# Mutating a minibinder against N-acetylneuraminate anomerase NanQ

The target is N-acetylneuraminate anomerase NanQ.

Target sequence: MMMGEVQSLPSAGLHPALQDALTLALAARPQEKAPGRYELQGDNIFMNVMTFNTQSPVEKKAELHEQYIDIQLLLNGEERILFGMAGTARQCEEFHHEDDYQLCSTIDNEQAIILKPGMFAVFMPGEPHKPGCVVGEPGEIKKVVVKVKADLMA

Starting minibinder: QRRRVRRELRRLHRRILRVMKKNGYSPKAIAALDRLYRAAMRAVPSDPRMSPDAFFASFLRSIRRLFFGDSI

The two are predicted to dock like this:
Amino acid sequence: MMMGEVQSLPSAGLHPALQDALTLALAARPQEKAPGRYELQGDNIFMNVMTFNTQSPVEKKAELHEQYIDIQLLLNGEERILFGMAGTARQCEEFHHEDDYQLCSTIDNEQAIILKPGMFAVFMPGEPHKPGCVVGEPGEIKKVVVKVKADLMA
Amino acid sequence: QRRRVRRELRRLHRRILRVMKKNGYSPKAIAALDRLYRAAMRAVPSDPRMSPDAFFASFLRSIRRLFFGDSI
């Protein structure tokens, strides 16, 4: 896991493939797009634009992926994301191969980050995360989740 | 090494350009991208201390600043 801000540019540490994917997503004007899936480079890089109200963490399950890396970029509102290291998800349900996800009940040694507009977080395959959590009170957010095929990192 | 770096810069430019044209960017915005690309091509590093990855990161950061500096 790493986090950053599109406006504040430490150049070190983010793999070029992830910087490329972030740049393509921004060029696609996600703030002006309706919720939905948008291809940036076929199935290798795509983005999901989403709008919803944040919820209490206890009402949500953790998720993880195997084939794609997540770049979770917040456009509007405030979002808490709970997460853990790879291998810390517990009480996991069946893996859904068609949509590349698995839901799990808990995360051992759970950590938290708070995103504000223009901030992003990167979750690698196997890193459990619970996005869309309240910071204080429930509120509407707009975000984009950029999906990057993990084999582009090889 | 310079030939490989130049080839990758051209690939990055083409992909970003395609997305920008698909998303209604003006000819002025396309020209600005072109200027950044040409400057990057001229500045391909000969300094052995700068890695190609750091160079690509800097180029992509300049694009983000140009188009997205005030939009969020």

All structures and outcomes described here are predictions from a structural model, and none has been verified by measurement.

Trial 1. Our calculations indicate that the binder mutations Leu12Ile, Ile16Val and Ile63Lys together strongly disfavor complex formation relative to the starting design, our initial reference. In that design, Leu12 of helix 1 rests against target Asp20, while Ile16 of helix 1 and Ile63 of helix 3 both meet target Thr23. The variant has no reliable docked position. A charged lysine may suit this close packing poorly, but the three effects cannot be separated. The reference stands.

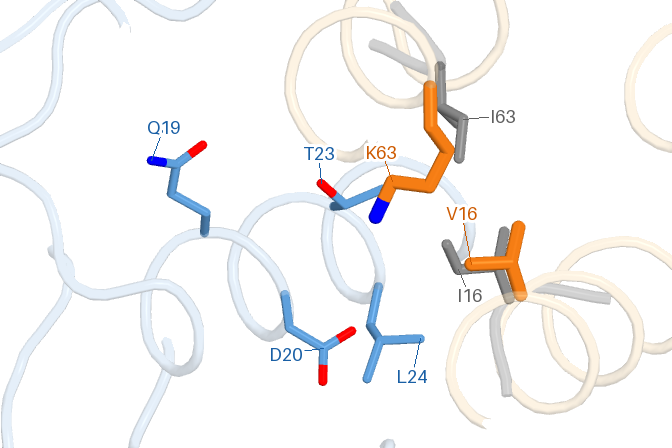
Ile16Val and Ile63Lys overlaid on the reference pose near target Gln19, Asp20, Thr23 and Leu24, with old side chains gray, new ones orange and target residues blue. Dashes in these pictures mark polar contacts in a single prediction; a bond that most other predictions lack is treated as absent in the text.

Trial 2. In the Arg15Lys, Leu60Ile, Ile72His variant, predicted recognition of the target is poorer than in the reference. Arg15, on helix 1, forms a salt bridge with target Asp20 and a hydrogen bond to Gln41; Leu60, on helix 3, lies across target Gln19, Asp20 and Thr23. Neither replacement keeps a stable contact. The binder docks differently, and its previously unengaged terminal position, now His72, meets target Tyr101. Conserving charge or hydrophobicity may not suffice when shape changes. The mutations are dropped.

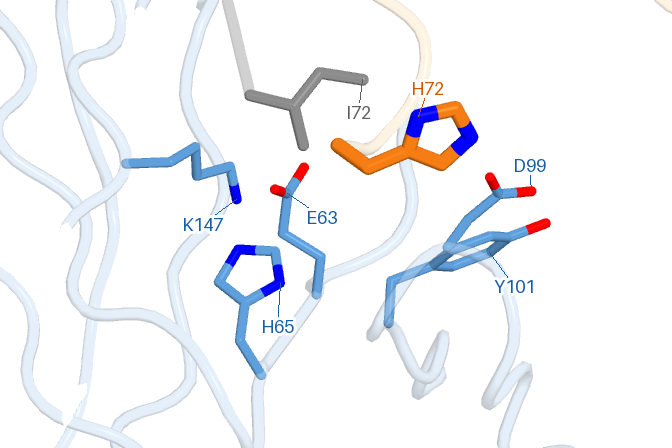
Ile72His, with the old binder overlaid on the new pose, near target Glu63, His65, Asp99, Tyr101 and Lys147.

Trial 3. With Phe68Trp in place, the binder is predicted to outperform the reference by a wide margin. Phe68, near the end of helix 3, contacts only target Leu26. The larger indole ring keeps that contact and extends to target Val6, Gln7, Leu75, Pro117 and Gly118, apparently filling a largely nonpolar site that phenylalanine cannot span. Nearby, binder Arg64 gains a hydrogen bond to the target's Val6 backbone and Arg65 settles against Gln7, although binder Asp53 leaves target Pro16. This variant becomes the reference.

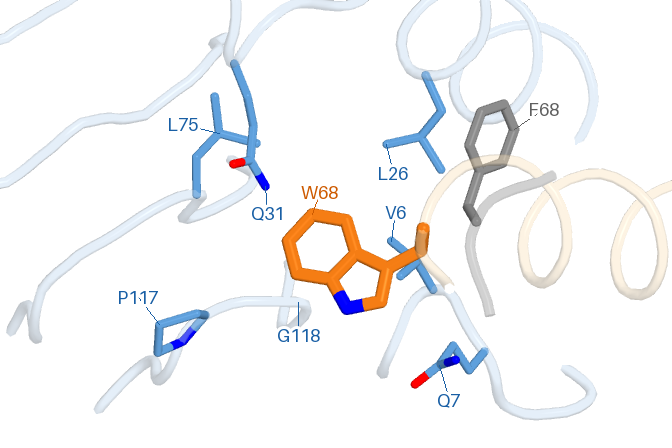
Phe68Trp among target Val6, Gln7, Leu26, Leu75, Pro117 and Gly118.

Trial 4. The model indicates that Met20Trp, Leu60Ser and Trp68Met together strongly disfavor complex formation. Met20, on helix 1, only grazes target Ala27, whereas Leu60 and Trp68 make broad contacts from helix 3. The variant cannot be placed on the target with confidence. Serine lacks leucine's nonpolar bulk and flexible methionine lacks a flat ring, so two anchors may be weakened at once, though the added bulk at position 20 could also contribute. The reference is retained.

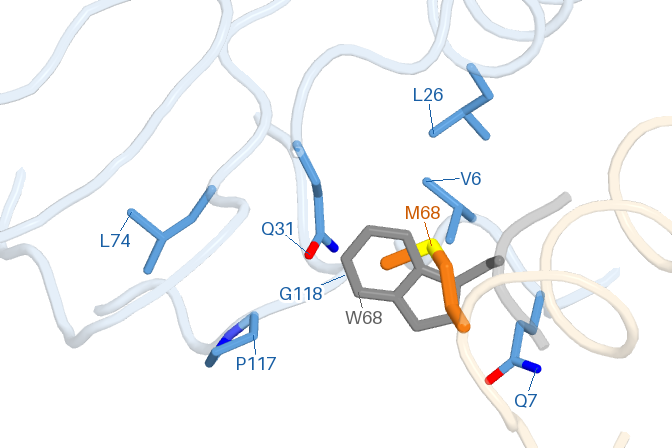
Trp68Met overlaid on the reference pose near target Val6, Gln7, Leu26, Pro117 and Gly118.

Trial 5. In the Leu60Ser, Arg61Lys variant, computed recognition is much poorer than in the reference. Lys61 lies against target Ser8 and Leu9 just as arginine does. Ser60, however, loses target Asp20 and scarcely reaches Gln19 and Thr23, and the hydrogen bond from binder Arg64 to target Thr23 disappears. The likelier cause is thus position 60, where a small polar group leaves the target helix uncovered. Neither mutation is kept.

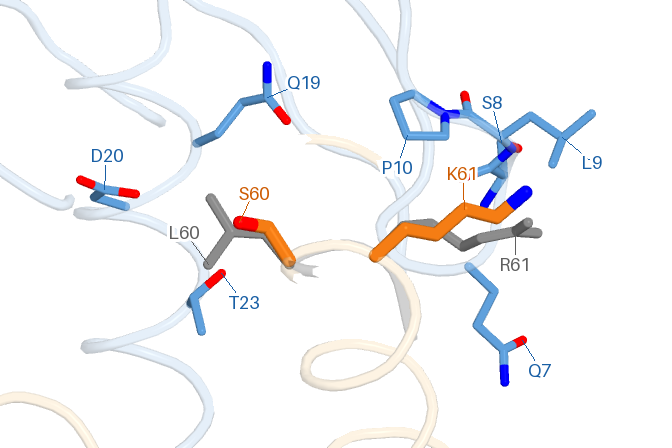
Leu60Ser and Arg61Lys near target Ser8, Leu9, Gln19, Asp20 and Thr23.

Trial 6. With Ile16Arg, Arg61Lys and Arg64Tyr in place, the binder is expected to underperform the reference severely. In the reference, Ile16 packs against target Thr23 and Arg61 against Ser8 and Leu9, while Arg64 lies along target Val6, Leu22, Thr23 and Leu26. No dependable pose emerges for the variant. A long charged chain at 16 or a rigid ring at 64 could crowd the target around Thr23, but neither is tested alone. The reference is unchanged.

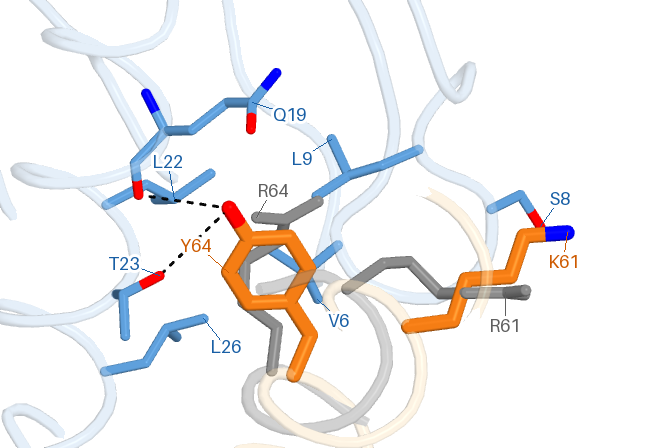
Arg64Tyr and Arg61Lys near target Val6, Ser8, Leu9, Leu22, Thr23 and Leu26.

Trial 7. Our calculations indicate that Arg61Phe with Arg64His disfavors complex formation. Phe61 adds target Pro10 to the existing contacts with Ser8 and Leu9. His64 preserves arginine's hydrogen bonds to target Thr23 and the Val6 backbone, but no longer packs against Val6. Binder Leu60 also slips from target Asp20, and Arg65 from Gln7. The two rings may keep helix 3 from seating fully, and both are discarded.

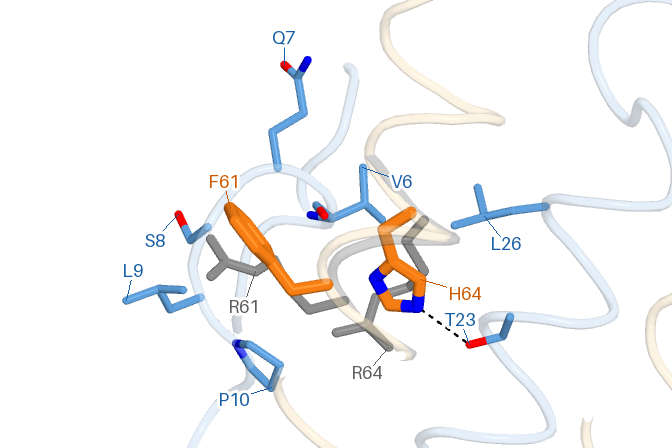
Arg61Phe and Arg64His near target Val6, Ser8, Leu9, Pro10, Thr23 and Leu26.

Trial 8. In the Phe67Thr variant, predicted recognition is far poorer than in the reference. From helix 3, Phe67 covers Leu26 and Ala27 on the target helix; threonine reaches only Ala27. The losses spread, as binder Leu60 parts from target Asp20 and Arg64 gives up both Leu22 and its bond to the Val6 backbone. The large nonpolar ring seems to support its neighbors as well as bury surface. Phe67 stays.

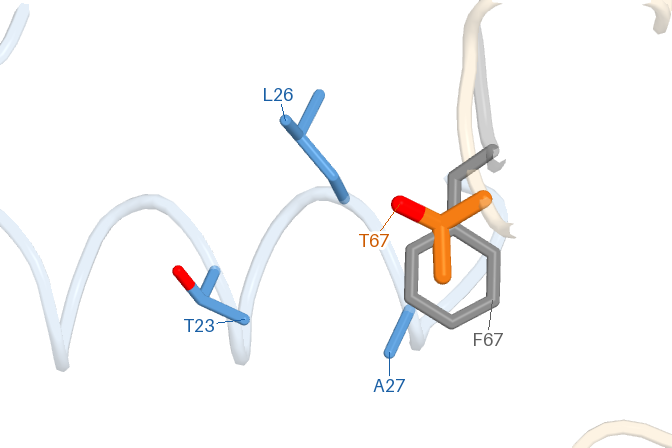
Phe67Thr beside target Thr23, Leu26 and Ala27.

Trial 9. With Tyr25His and Arg61Ala in place, the binder outperforms the reference in the model. In the loop after helix 1, His25 retains tyrosine's hydrogen bond to the target's Ala27 backbone and its packing against Arg29, though not against Ala27. Binder Asn23 now meets target Arg29, and the Gly24 backbone hydrogen-bonds to it. Ala61 keeps target Leu9 but relinquishes Ser8. Smaller side chains may allow a closer approach at either site. Both mutations pass into the new reference.

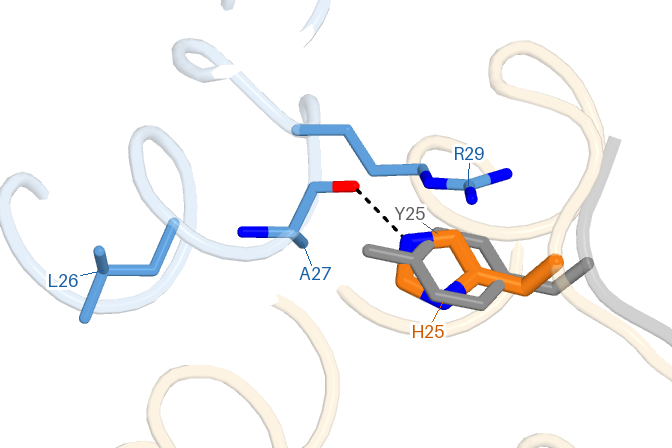
Tyr25His beside target Leu26, Ala27 and Arg29.

Trial 10. The calculations indicate that Ile63Ala, Arg64Ala and Ile72Gln together favor complex formation. Ala63 only brushes target Thr23, which isoleucine packs against. Ala64 still packs there but forfeits arginine's hydrogen bonds and its contacts with target Leu22 and Leu26. Gln72, like isoleucine, remains unengaged. In exchange, the binder's Leu60 backbone hydrogen-bonds to target Thr23, Ala61 reaches Pro10, and Arg65 reaches Val6 while losing a bond to the Gln7 backbone. Removing bulk plausibly lets helix 3 sit closer, although no single mutation can be credited. The variant becomes the reference.

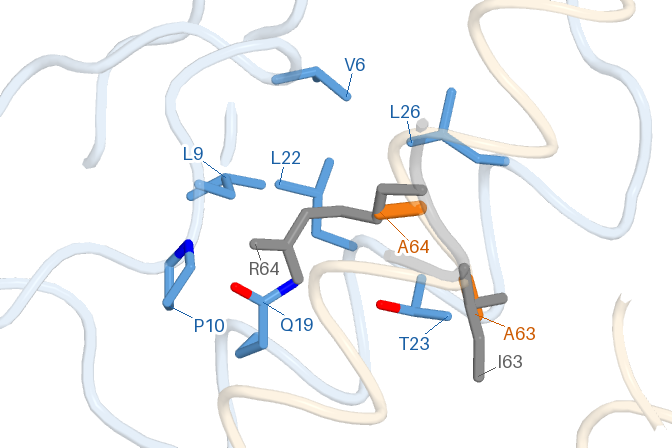
Ile63Ala and Arg64Ala near target Val6, Leu22, Thr23 and Leu26.

Trial 11. In the Ala57Asn variant, predicted recognition is about equal to that of the reference. Ala57, on helix 3, makes glancing contact with target Pro10 and Gln19, whereas asparagine rests against Pro16. Its amide finds no hydrogen-bonding partner on the target, which may explain why the extra reach brings little. Alanine is retained.

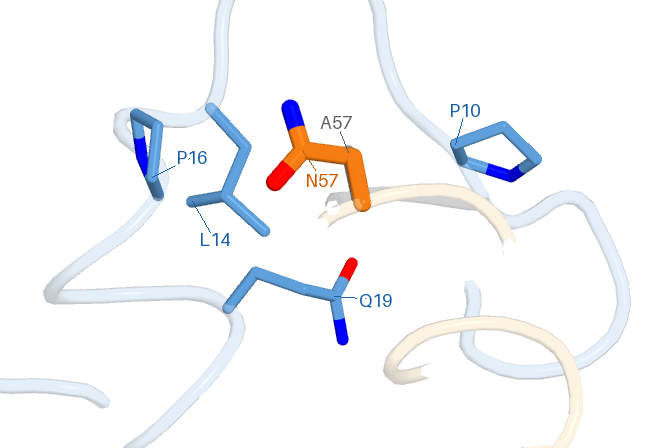
Ala57Asn near target Pro10, Leu14, Pro16 and Gln19.

Trial 12. With Ala61Ser in place, the binder is expected to match the reference. Serine preserves the packing against target Leu9 and Pro10 and adds a hydrogen bond to Gln19. Such a bond must repay the cost of stripping water from both partners, so its net value may be small. The mutation is not adopted.

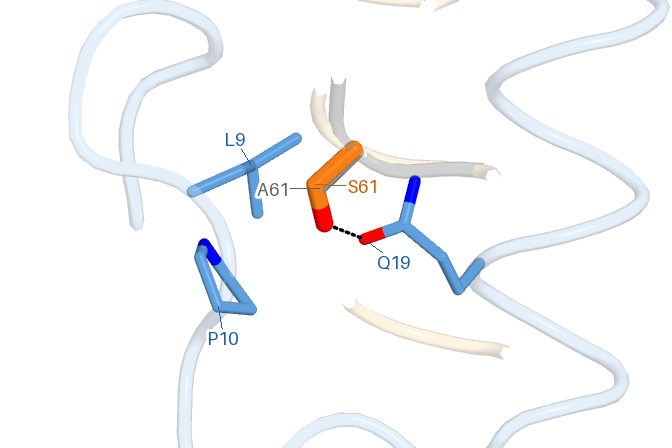
Ala61Ser beside target Leu9, Pro10 and Gln19.

Trial 13. Our calculations indicate that Gly69Asn is essentially neutral toward complex formation. Gly69, at the end of helix 3, has no lasting contact with the target, while asparagine hydrogen-bonds to target Gln7. At the edge of the interface, water probably serves Gln7 about as well. The reference keeps its glycine.

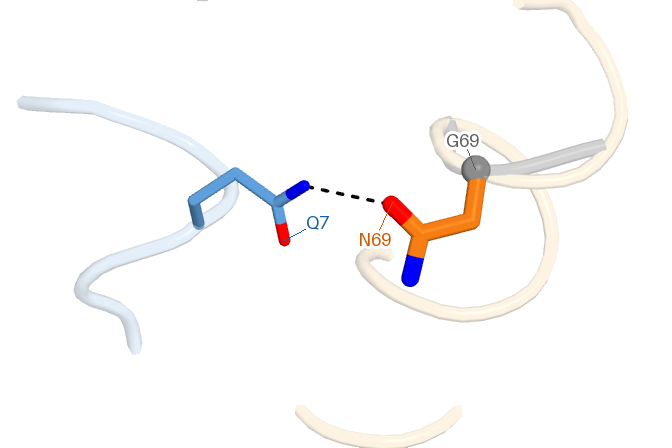
Gly69Asn beside target Gln7.

Trial 14. In the Val19Leu, Gly69Asn variant, computed recognition is on a par with the reference. Asn69 again bonds to target Gln7. On helix 1, Val19 contacts target Ala27 and Ala28; leucine keeps Ala27 and trades Ala28 for Leu24. Binder Arg15 also gains target Leu24 but loses its bond to Gln41, and Ile16 leaves Thr23. These exchanges appear to cancel, and neither mutation is carried forward.

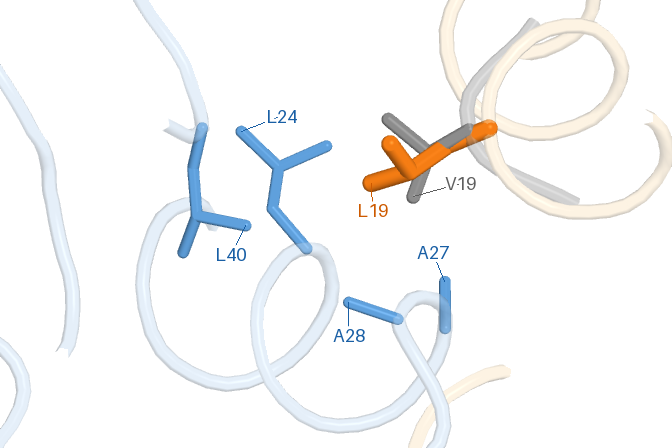
Val19Leu near target Leu24, Ala27, Ala28 and Leu40.

Trial 15. With Ile16Val in place, the binder roughly matches the reference in the model. Isoleucine's packing against target Thr23 gives way to light contact with Thr23, Leu24 and Ala27, and binder Arg65 loses target Val6. Position 16 thus seems to tolerate a smaller nonpolar residue. This points to Leu12Ile or Ile63Lys as the trouble in trial 1, though the surrounding sequence has since changed. Ile16 remains.

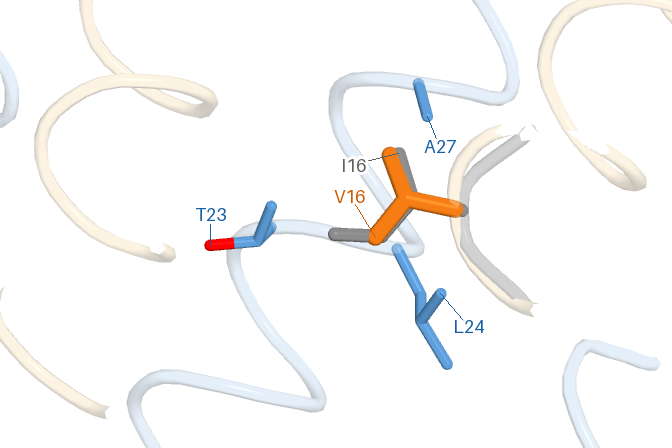
Ile16Val near target Thr23, Leu24 and Ala27.

Trial 16. The model indicates that Leu60Val with Arg65Ile disfavors complex formation. Val60 keeps target Gln19 and Thr23, including the backbone hydrogen bond, but falls short of Asp20. Ile65 retains target Gln7 while losing Val6 and arginine's bond to the Leu9 backbone. The binder's Ala57 backbone gains a bond to target Gln19, but Ile16 leaves Thr23. Both replacements are shorter and β-branched, which probably costs reach and may also destabilize helix 3. The reference stands.

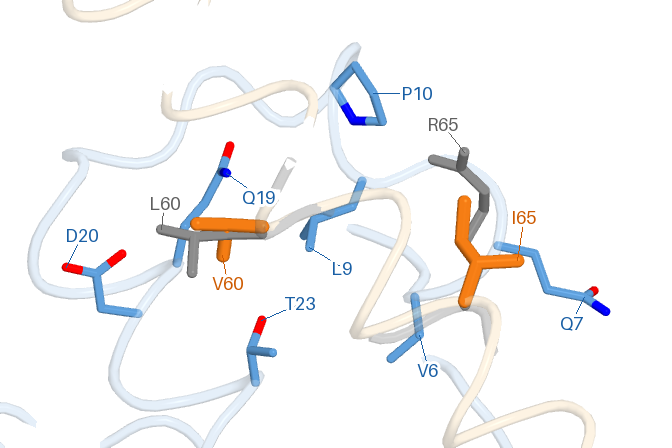
Leu60Val and Arg65Ile near target Val6, Gln7, Leu9, Gln19, Asp20 and Thr23.

The best design overall is that of trial 10, carrying Tyr25His, Arg61Ala, Ile63Ala, Arg64Ala, Phe68Trp and Ile72Gln. It is predicted to bind far better than the starting design, through a confidently modelled interface.

Final minibinder: QRRRVRRELRRLHRRILRVMKKNGHSPKAIAALDRLYRAAMRAVPSDPRMSPDAFFASFLASAARLFWGDSQ

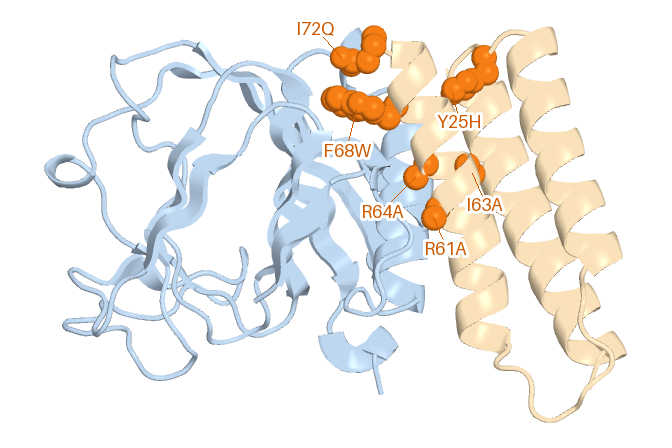
The whole final complex, with the target pale blue, the binder pale orange and side chains that differ from the start as orange spheres.

For this target, the predictions favor large nonpolar anchors on binder helix 3. Tryptophan at 68 fills the site formed by target Val6, Gln7, Leu75, Pro117 and Gly118. Phenylalanine at 67 covers target Thr23, Leu26 and Ala27, and leucine at 60 spans Gln19, Asp20 and Thr23. Between the anchors, the best design uses small residues at 61, 63 and 64, and beside them Arg65 reaches the target's Leu9 backbone.

On binder helix 1, the favored arrangement pairs Arg15 with target Asp20 and Gln41 and places aliphatic residues at 16 and 19, where size is somewhat flexible. The following loop, with His25, hydrogen-bonds to target Ala27 and Arg29. Extra polar contacts from binder positions 57, 61 and 69 bring no clear predicted gain. The predictions argue against threonine at 67 and, on the evidence of combined mutations, against replacing Leu60, shortening Arg15, Arg65 or Trp68, adding rings at 61 and 64, or placing positive charge at 16 or 63.